Mutations in a minibinder against a MarR-type protein

A tyrosine was the only aromatic residue in the site examined on the target, an HTH marR-type domain-containing protein from Mycobacterium. The site spanned helices, strands and proline-rich loops, and the binder was a helical protein of 87 residues. All structures and binding effects described here were predicted by a model, and experiments might show something different.

Target sequence: MADRNGYRSPQTPLGQALRIAWWSYVHRVDTDMEAAGFERRRFSMNYVFALYALPGPMTISQMGRQFGVSRQAASKLVAELRDRGYVQTAPSPTDQREKVVELTPKAMEYLAARQRAAAALDRAIQQRVGADGVEQLHLILDAVGEAARGAVEFDPANLYREPDLW

Starting binder sequence: MEELKEMVKKLETKEDYIEFIEALKKEAEEIKKTKTPFFIEYILRKLAYLDEILNKVKTEKLSKKEYKYYKHSLKAILKNLDKIEKH

Predicted complex (target, then binder):
Amino acid sequence: MADRNGYRSPQTPLGQALRIAWWSYVHRVDTDMEAAGFERRRFSMNYVFALYALPGPMTISQMGRQFGVSRQAASKLVAELRDRGYVQTAPSPTDQREKVVELTPKAMEYLAARQRAAAALDRAIQQRVGADGVEQLHLILDAVGEAARGAVEFDPANLYREPDLW
Amino acid sequence: MEELKEMVKKLETKEDYIEFIEALKKEAEEIKKTKTPFFIEYILRKLAYLDEILNKVKTEKLSKKEYKYYKHSLKAILKNLDKIEKH
């Protein structure tokens, strides 16, 4: 009975620990971005990250398929991004009802600033845990991912999808 | 960069597109030399896309609609490279 005082059983499950760490990381980056004068991040900004990661532009239908949402939902998010100046659209040459989506220079400014904010946070983490600690963390995270996927390859498109488990 | 901005406005022929895309790639390679890994990754991806467009222009019969589509994409790439250069 006395040995249970201060004992925390069970340990935080690994999935929850990863969720807390990820949320804390993104929250700090978002806070730093707002402090630097950028607009509050919205869900639609996931489309900006995805467009940045791809070689060519996408149609709204392709974005809907990529993100696992309806074309109507994708169209609304693209309209929001266009109204805020993050993307521009043009008619598809093969289907005039379709729009092709491209990043703007404003999106590039946002992405560059976000990269700088993330790099600053990474440096603060390294100061706390050391360069070896950061290297070990990368190895551990790689191992977690490999164990979870087994033989299934990671699909980079999933980086920008909203996970159902949130 | 200003020369490229004028060239993109005047794209008409297959030869105009080939000349412009080659010039844009050359400019992108120069910009890349002085940038951080973040911008280098973006530029490398766009260089790959520019090669894809160039190959299609050289080897396929493209419609007027297809050329208009590529002109729009090339303008977007140019604008973004211009922004990156000034960072």

Each mutant was made from, and compared with, the best design so far, called the incumbent. All mutations were in the binder.

(1) E41R+Y69M reversed a charge on helix 3 and removed an aromatic ring from helix 4. The starting design had no reliable placement on the target, so neither original residue had assignable contacts. Predicted binding was essentially unchanged. The mutant also lacked a settled position, and the start remained the incumbent.

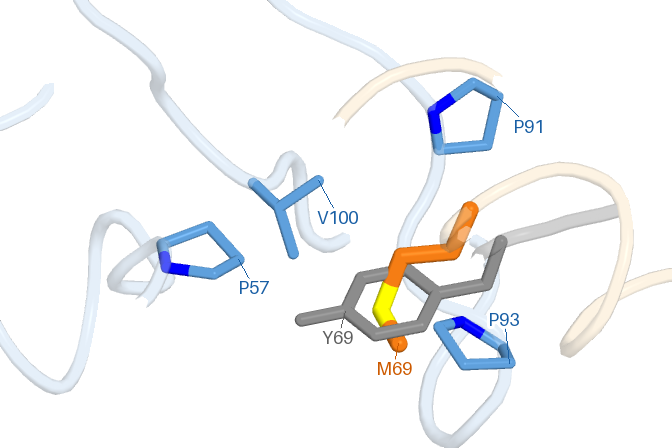
Y69M near target P57, P91, P93 and V100, with the old side chain in gray, the new one in orange and target residues in blue. Dashes in these pictures mark polar contacts in a single prediction; the text goes by what most predictions agree on, which may be fewer bonds.

(2) Y42V+Y69M replaced two tyrosines whose partners were undefined. The modelled interaction got weaker, and the placement stayed uncertain. Since Y69M also appeared in the neutral first mutant, shrinking binder Y42 was the likelier cause, although it was not tested alone.

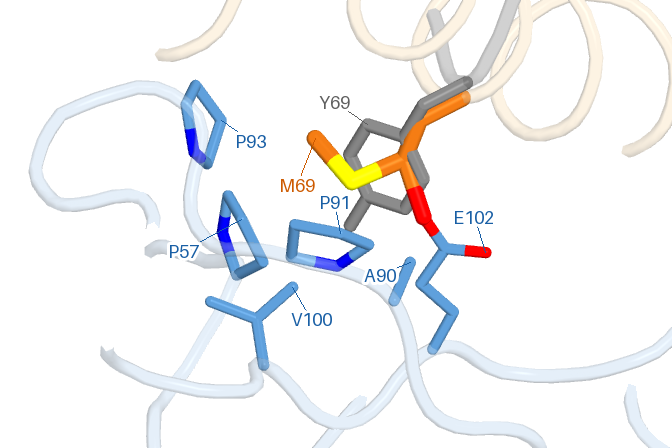
Y69M near target P57, A90, P91, P93, V100 and E102, with the old binder superposed on the new pose.

(3) F39I exchanged a helix 3 ring, also without assignable contacts, for a smaller branched side chain. It was predicted to impair binding. No dependable geometry emerged to explain this, though lost hydrophobic surface may have mattered.

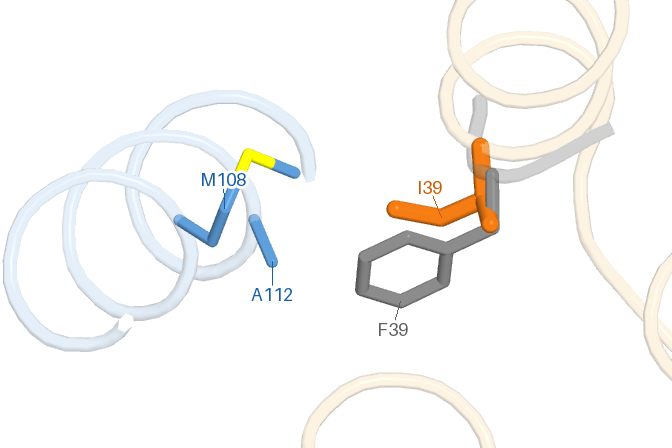
F39I beside target M108 and A112.

(4) N80S shortened a polar side chain on helix 4 whose partners were not yet resolved. The result was a predicted loss. Serine has less reach than asparagine for hydrogen bonding, but the mutant's position was too uncertain to confirm that explanation.

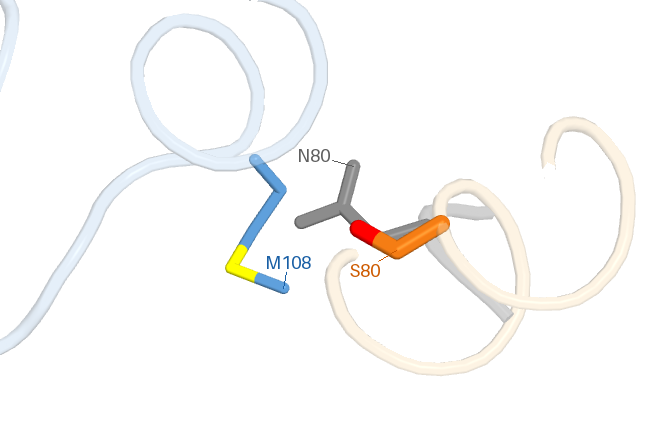
N80S beside target M108, with the old binder superposed on the new pose.

(5) K83A cut a long, charged helix 4 side chain, with no established contacts, down to a methyl group. It was predicted to stabilize the complex, and the mutant became the incumbent. The binder now took a defined position, with A83 against target P105. A small, helix-favoring residue probably let helix 4 approach this nonpolar surface without burying a charge.

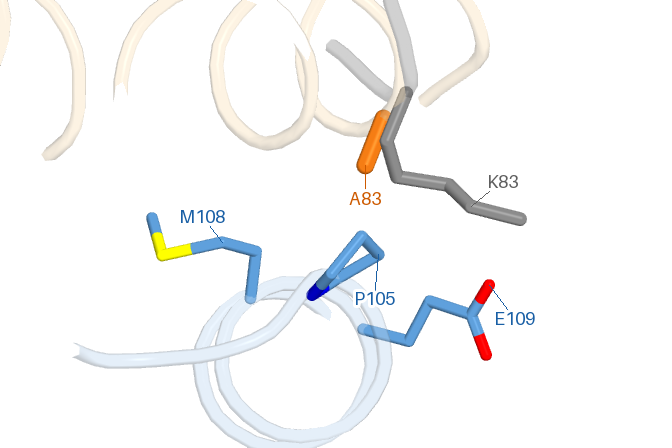
K83A with target P105, M108 and E109.

(6) E66R+H87S altered binder E66, which grazed target P93, and the terminal H87, which rested on target E109. Predicted binding was far weaker, and the binder no longer docked reliably. Loss of the histidine contact or the charge reversal could have been responsible.

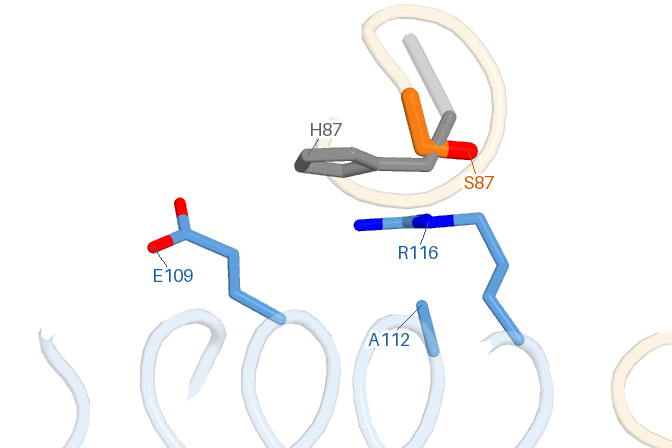
H87S near target E109, A112 and R116, with the mutant superposed on the earlier pose.

(7) Y69H+K79I changed a tyrosine lying against target P93 and V100 and a lysine lying against target P105. The pair was predicted to destabilize the complex. Both new residues kept the same partners, so the contacts did not explain the loss. The smaller, more polar histidine may have suited the proline and valine less well.

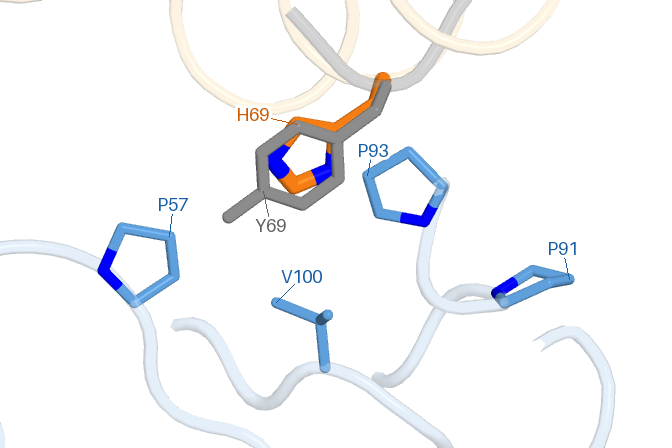
Y69H with target P57, P91, P93 and V100.

(8) K46Y+K65F made two lysines aromatic. Binder K46 had hydrogen-bonded to the backbone of target P55, while K65 had only brushed target P93 and Q96. A large predicted loss followed, and the binding mode became undefined. One or both rigid rings may have fitted poorly beside the target's loops.

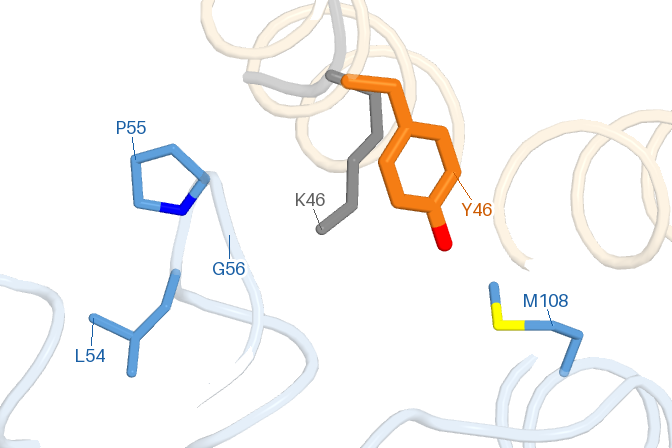
K46Y near target L54, P55, G56 and M108, with the mutant superposed on the earlier pose.

(9) L44E+K46M changed two helix 3 residues: L44, which had no persistent target contact, and K46, which bonded to the target P55 backbone. The modelled interaction got stronger, and both mutations were kept. Neither new side chain engaged the target consistently, so the K46 bond was evidently dispensable. Elsewhere, binder K65 settled against target Q96 and binder Y69 against target A90, while binder R45 lost a hydrogen bond to the target A53 backbone and binder Y49 left target G56. This suggested a small shift of the binder, but did not clearly account for the gain.

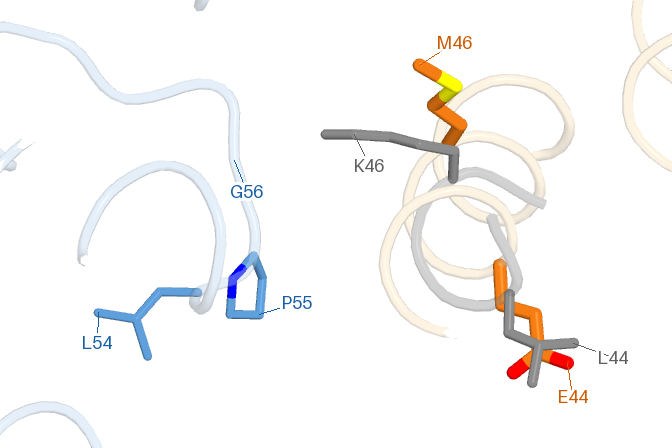
L44E+K46M with target L54, P55 and G56.

(10) I84V removed one carbon from a side chain that touched target M108. Predicted binding was weaker. Valine still reached the methionine, but presumably covered it less fully.

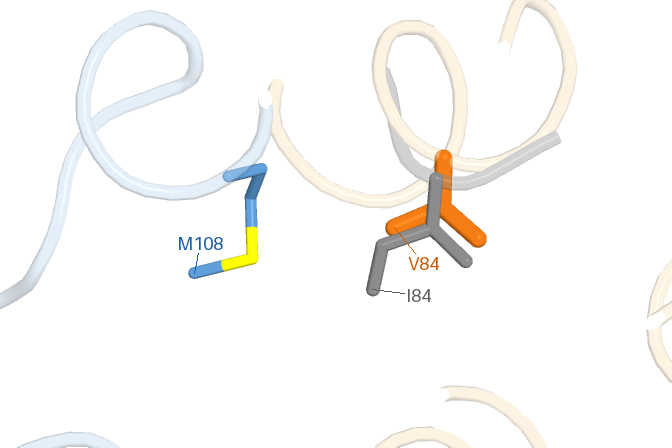
I84V beside target M108.

(11) F38L+E66D shrank two side chains. Binder F38 had nestled among target Y52, L111 and Q115, with its backbone hydrogen-bonded to Y52, whereas E66 only skimmed target P93. The combination was predicted to impair binding severely. No reliable placement remained. Losing the well-packed ring seemed the likelier cause, though E66D could have contributed.

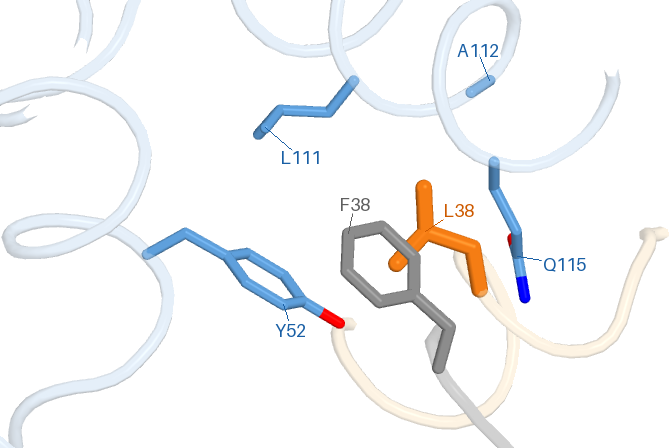
F38L with target Y52, L111, A112 and Q115.

(12) F39W enlarged a ring whose only steady partner was target A112. It was predicted to improve binding and was carried forward. Tryptophan spanned target M108, L111 and A112; meanwhile, binder Y69 gained a hydrogen bond to target E102, and binder K65 lost its packing against target Q96. The broad indole probably covered this hydrophobic helix face better, consistent with the loss predicted for the smaller isoleucine.

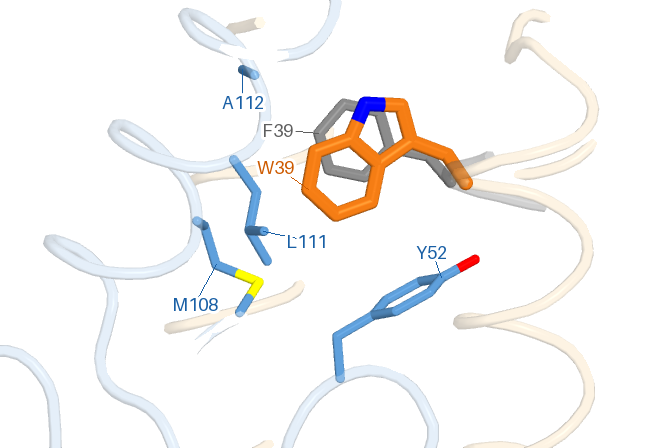
F39W with target Y52, M108, L111 and A112.

(13) R45P replaced an arginine that hydrogen-bonded to the backbone of target Y52 and L54 and lay along Y52, A53 and P55. The modelled interaction got much weaker, and the binder lost its defined position. Proline cannot donate those bonds and may also have distorted helix 3.

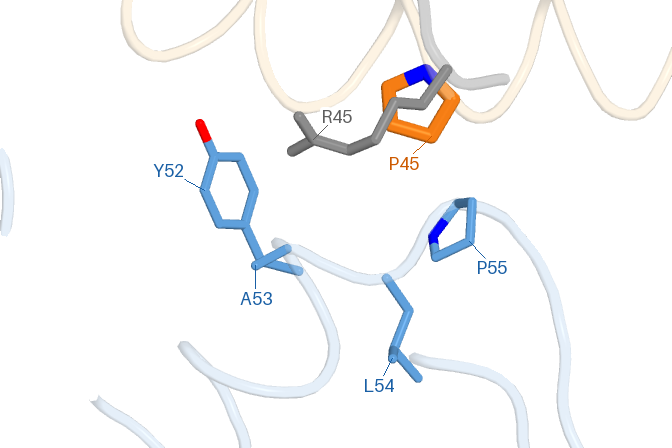
R45P near target Y52, A53, L54 and P55, with the mutant superposed on the earlier pose.

(14) Y69F+K79D removed a hydroxyl and reversed a charge. Binder Y69 had contacted target A90, P93 and V100 and bonded to E102, while binder K79 leaned on target P105. The outcome was a predicted gain, making this mutant the incumbent. F69 kept the nonpolar contacts without the hydrogen bond, and D79 still met P105. A six-membered ring thus appeared sufficient at position 69, but neither mutation could be credited separately.

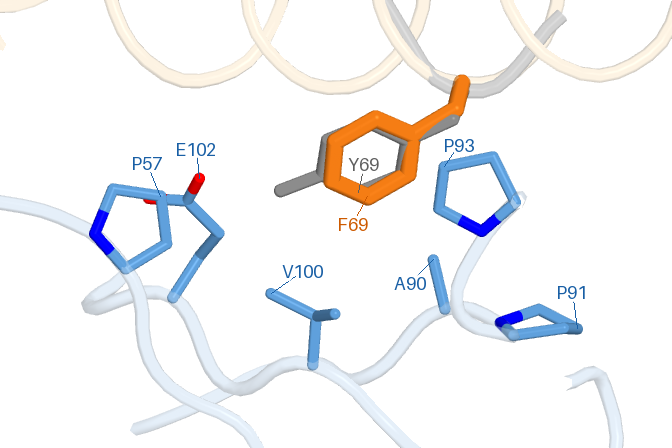
Y69F with target P57, A90, P91, P93, V100 and E102.

(15) F38V put a small branched residue in place of the ring seated against target Y52, L111 and Q115. It was predicted to destabilize the complex. Valine kept the backbone hydrogen bond and the contacts with Y52 and Q115 but fell short of L111, and binder W39 now touched target Y52. Together with the mutant containing F38L, this suggested that the position needed the reach of phenylalanine.

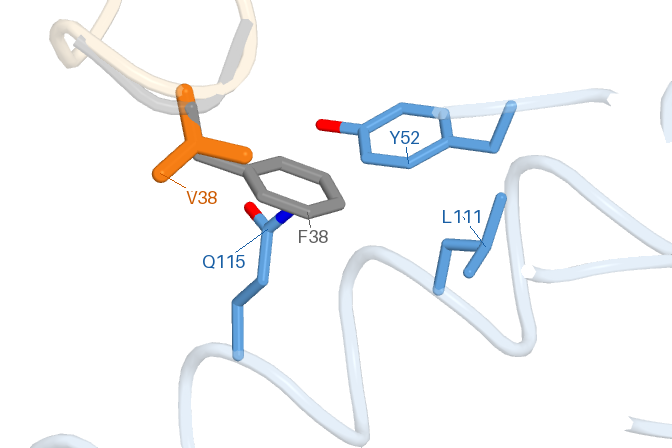
F38V with target Y52, L111 and Q115.

(16) R45W substituted an indole for the arginine that bonded to the backbone of target Y52 and L54 and contacted A53 and P55. Predicted binding was much weaker. Tryptophan instead lay on target P55, G56 and P57 and bonded to the G56 backbone, while binder W39 picked up target Y52. These contacts apparently could not replace the arginine's hydrogen bonds, which proline had also removed.

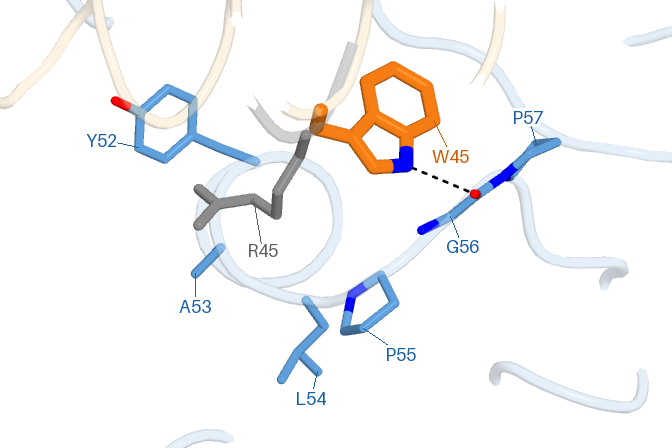
R45W with target Y52, A53, L54, P55, G56 and P57.

The best design overall was mutant 14, which carried F39W+L44E+K46M+Y69F+K79D+K83A. Its predicted binding was far stronger than that of the start, and its interface was modelled with confidence.

Final binder sequence: MEELKEMVKKLETKEDYIEFIEALKKEAEEIKKTKTPFWIEYIERMLAYLDEILNKVKTEKLSKKEYKFYKHSLKAILDNLDAIEKH

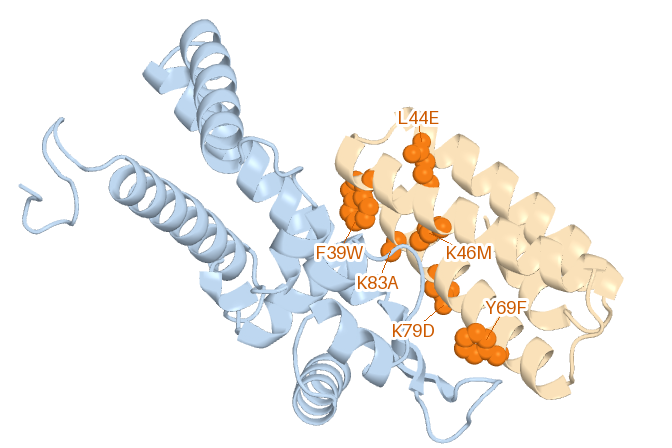
The final complex, with the target in pale blue, the binder in pale orange and side chains that differ from the start as orange spheres.

On binder helix 3, the predictions favored large aromatics beside an arginine: F38 against target Y52, L111 and Q115, W39 across target M108, L111 and A112, and R45 bonding to the backbone of target Y52 and L54. Binder Y42 added packing on target Y52, L103 and M108, and the untested Y49 rested on target P57.

On helix 4, they favored a small A83 against target P105 and M108, the full bulk of I84 on M108, and N80, which bonded to the target L103 backbone. Binder F69 covered target A90, P93 and V100, with H72 on target Q88 and A90 and the terminal H87 on target E109 and A112. F69, D79, E44 and M46 were supported only as members of pairs, and H72 was never varied.

The predictions argued most clearly against replacing R45 or shrinking binder residues 38, 39, 80 or 84, and against lysine at 83. Overall, they favored a binder that covered the target's nonpolar surface around Y52 and M108 closely and directed hydrogen bonds at its exposed backbone.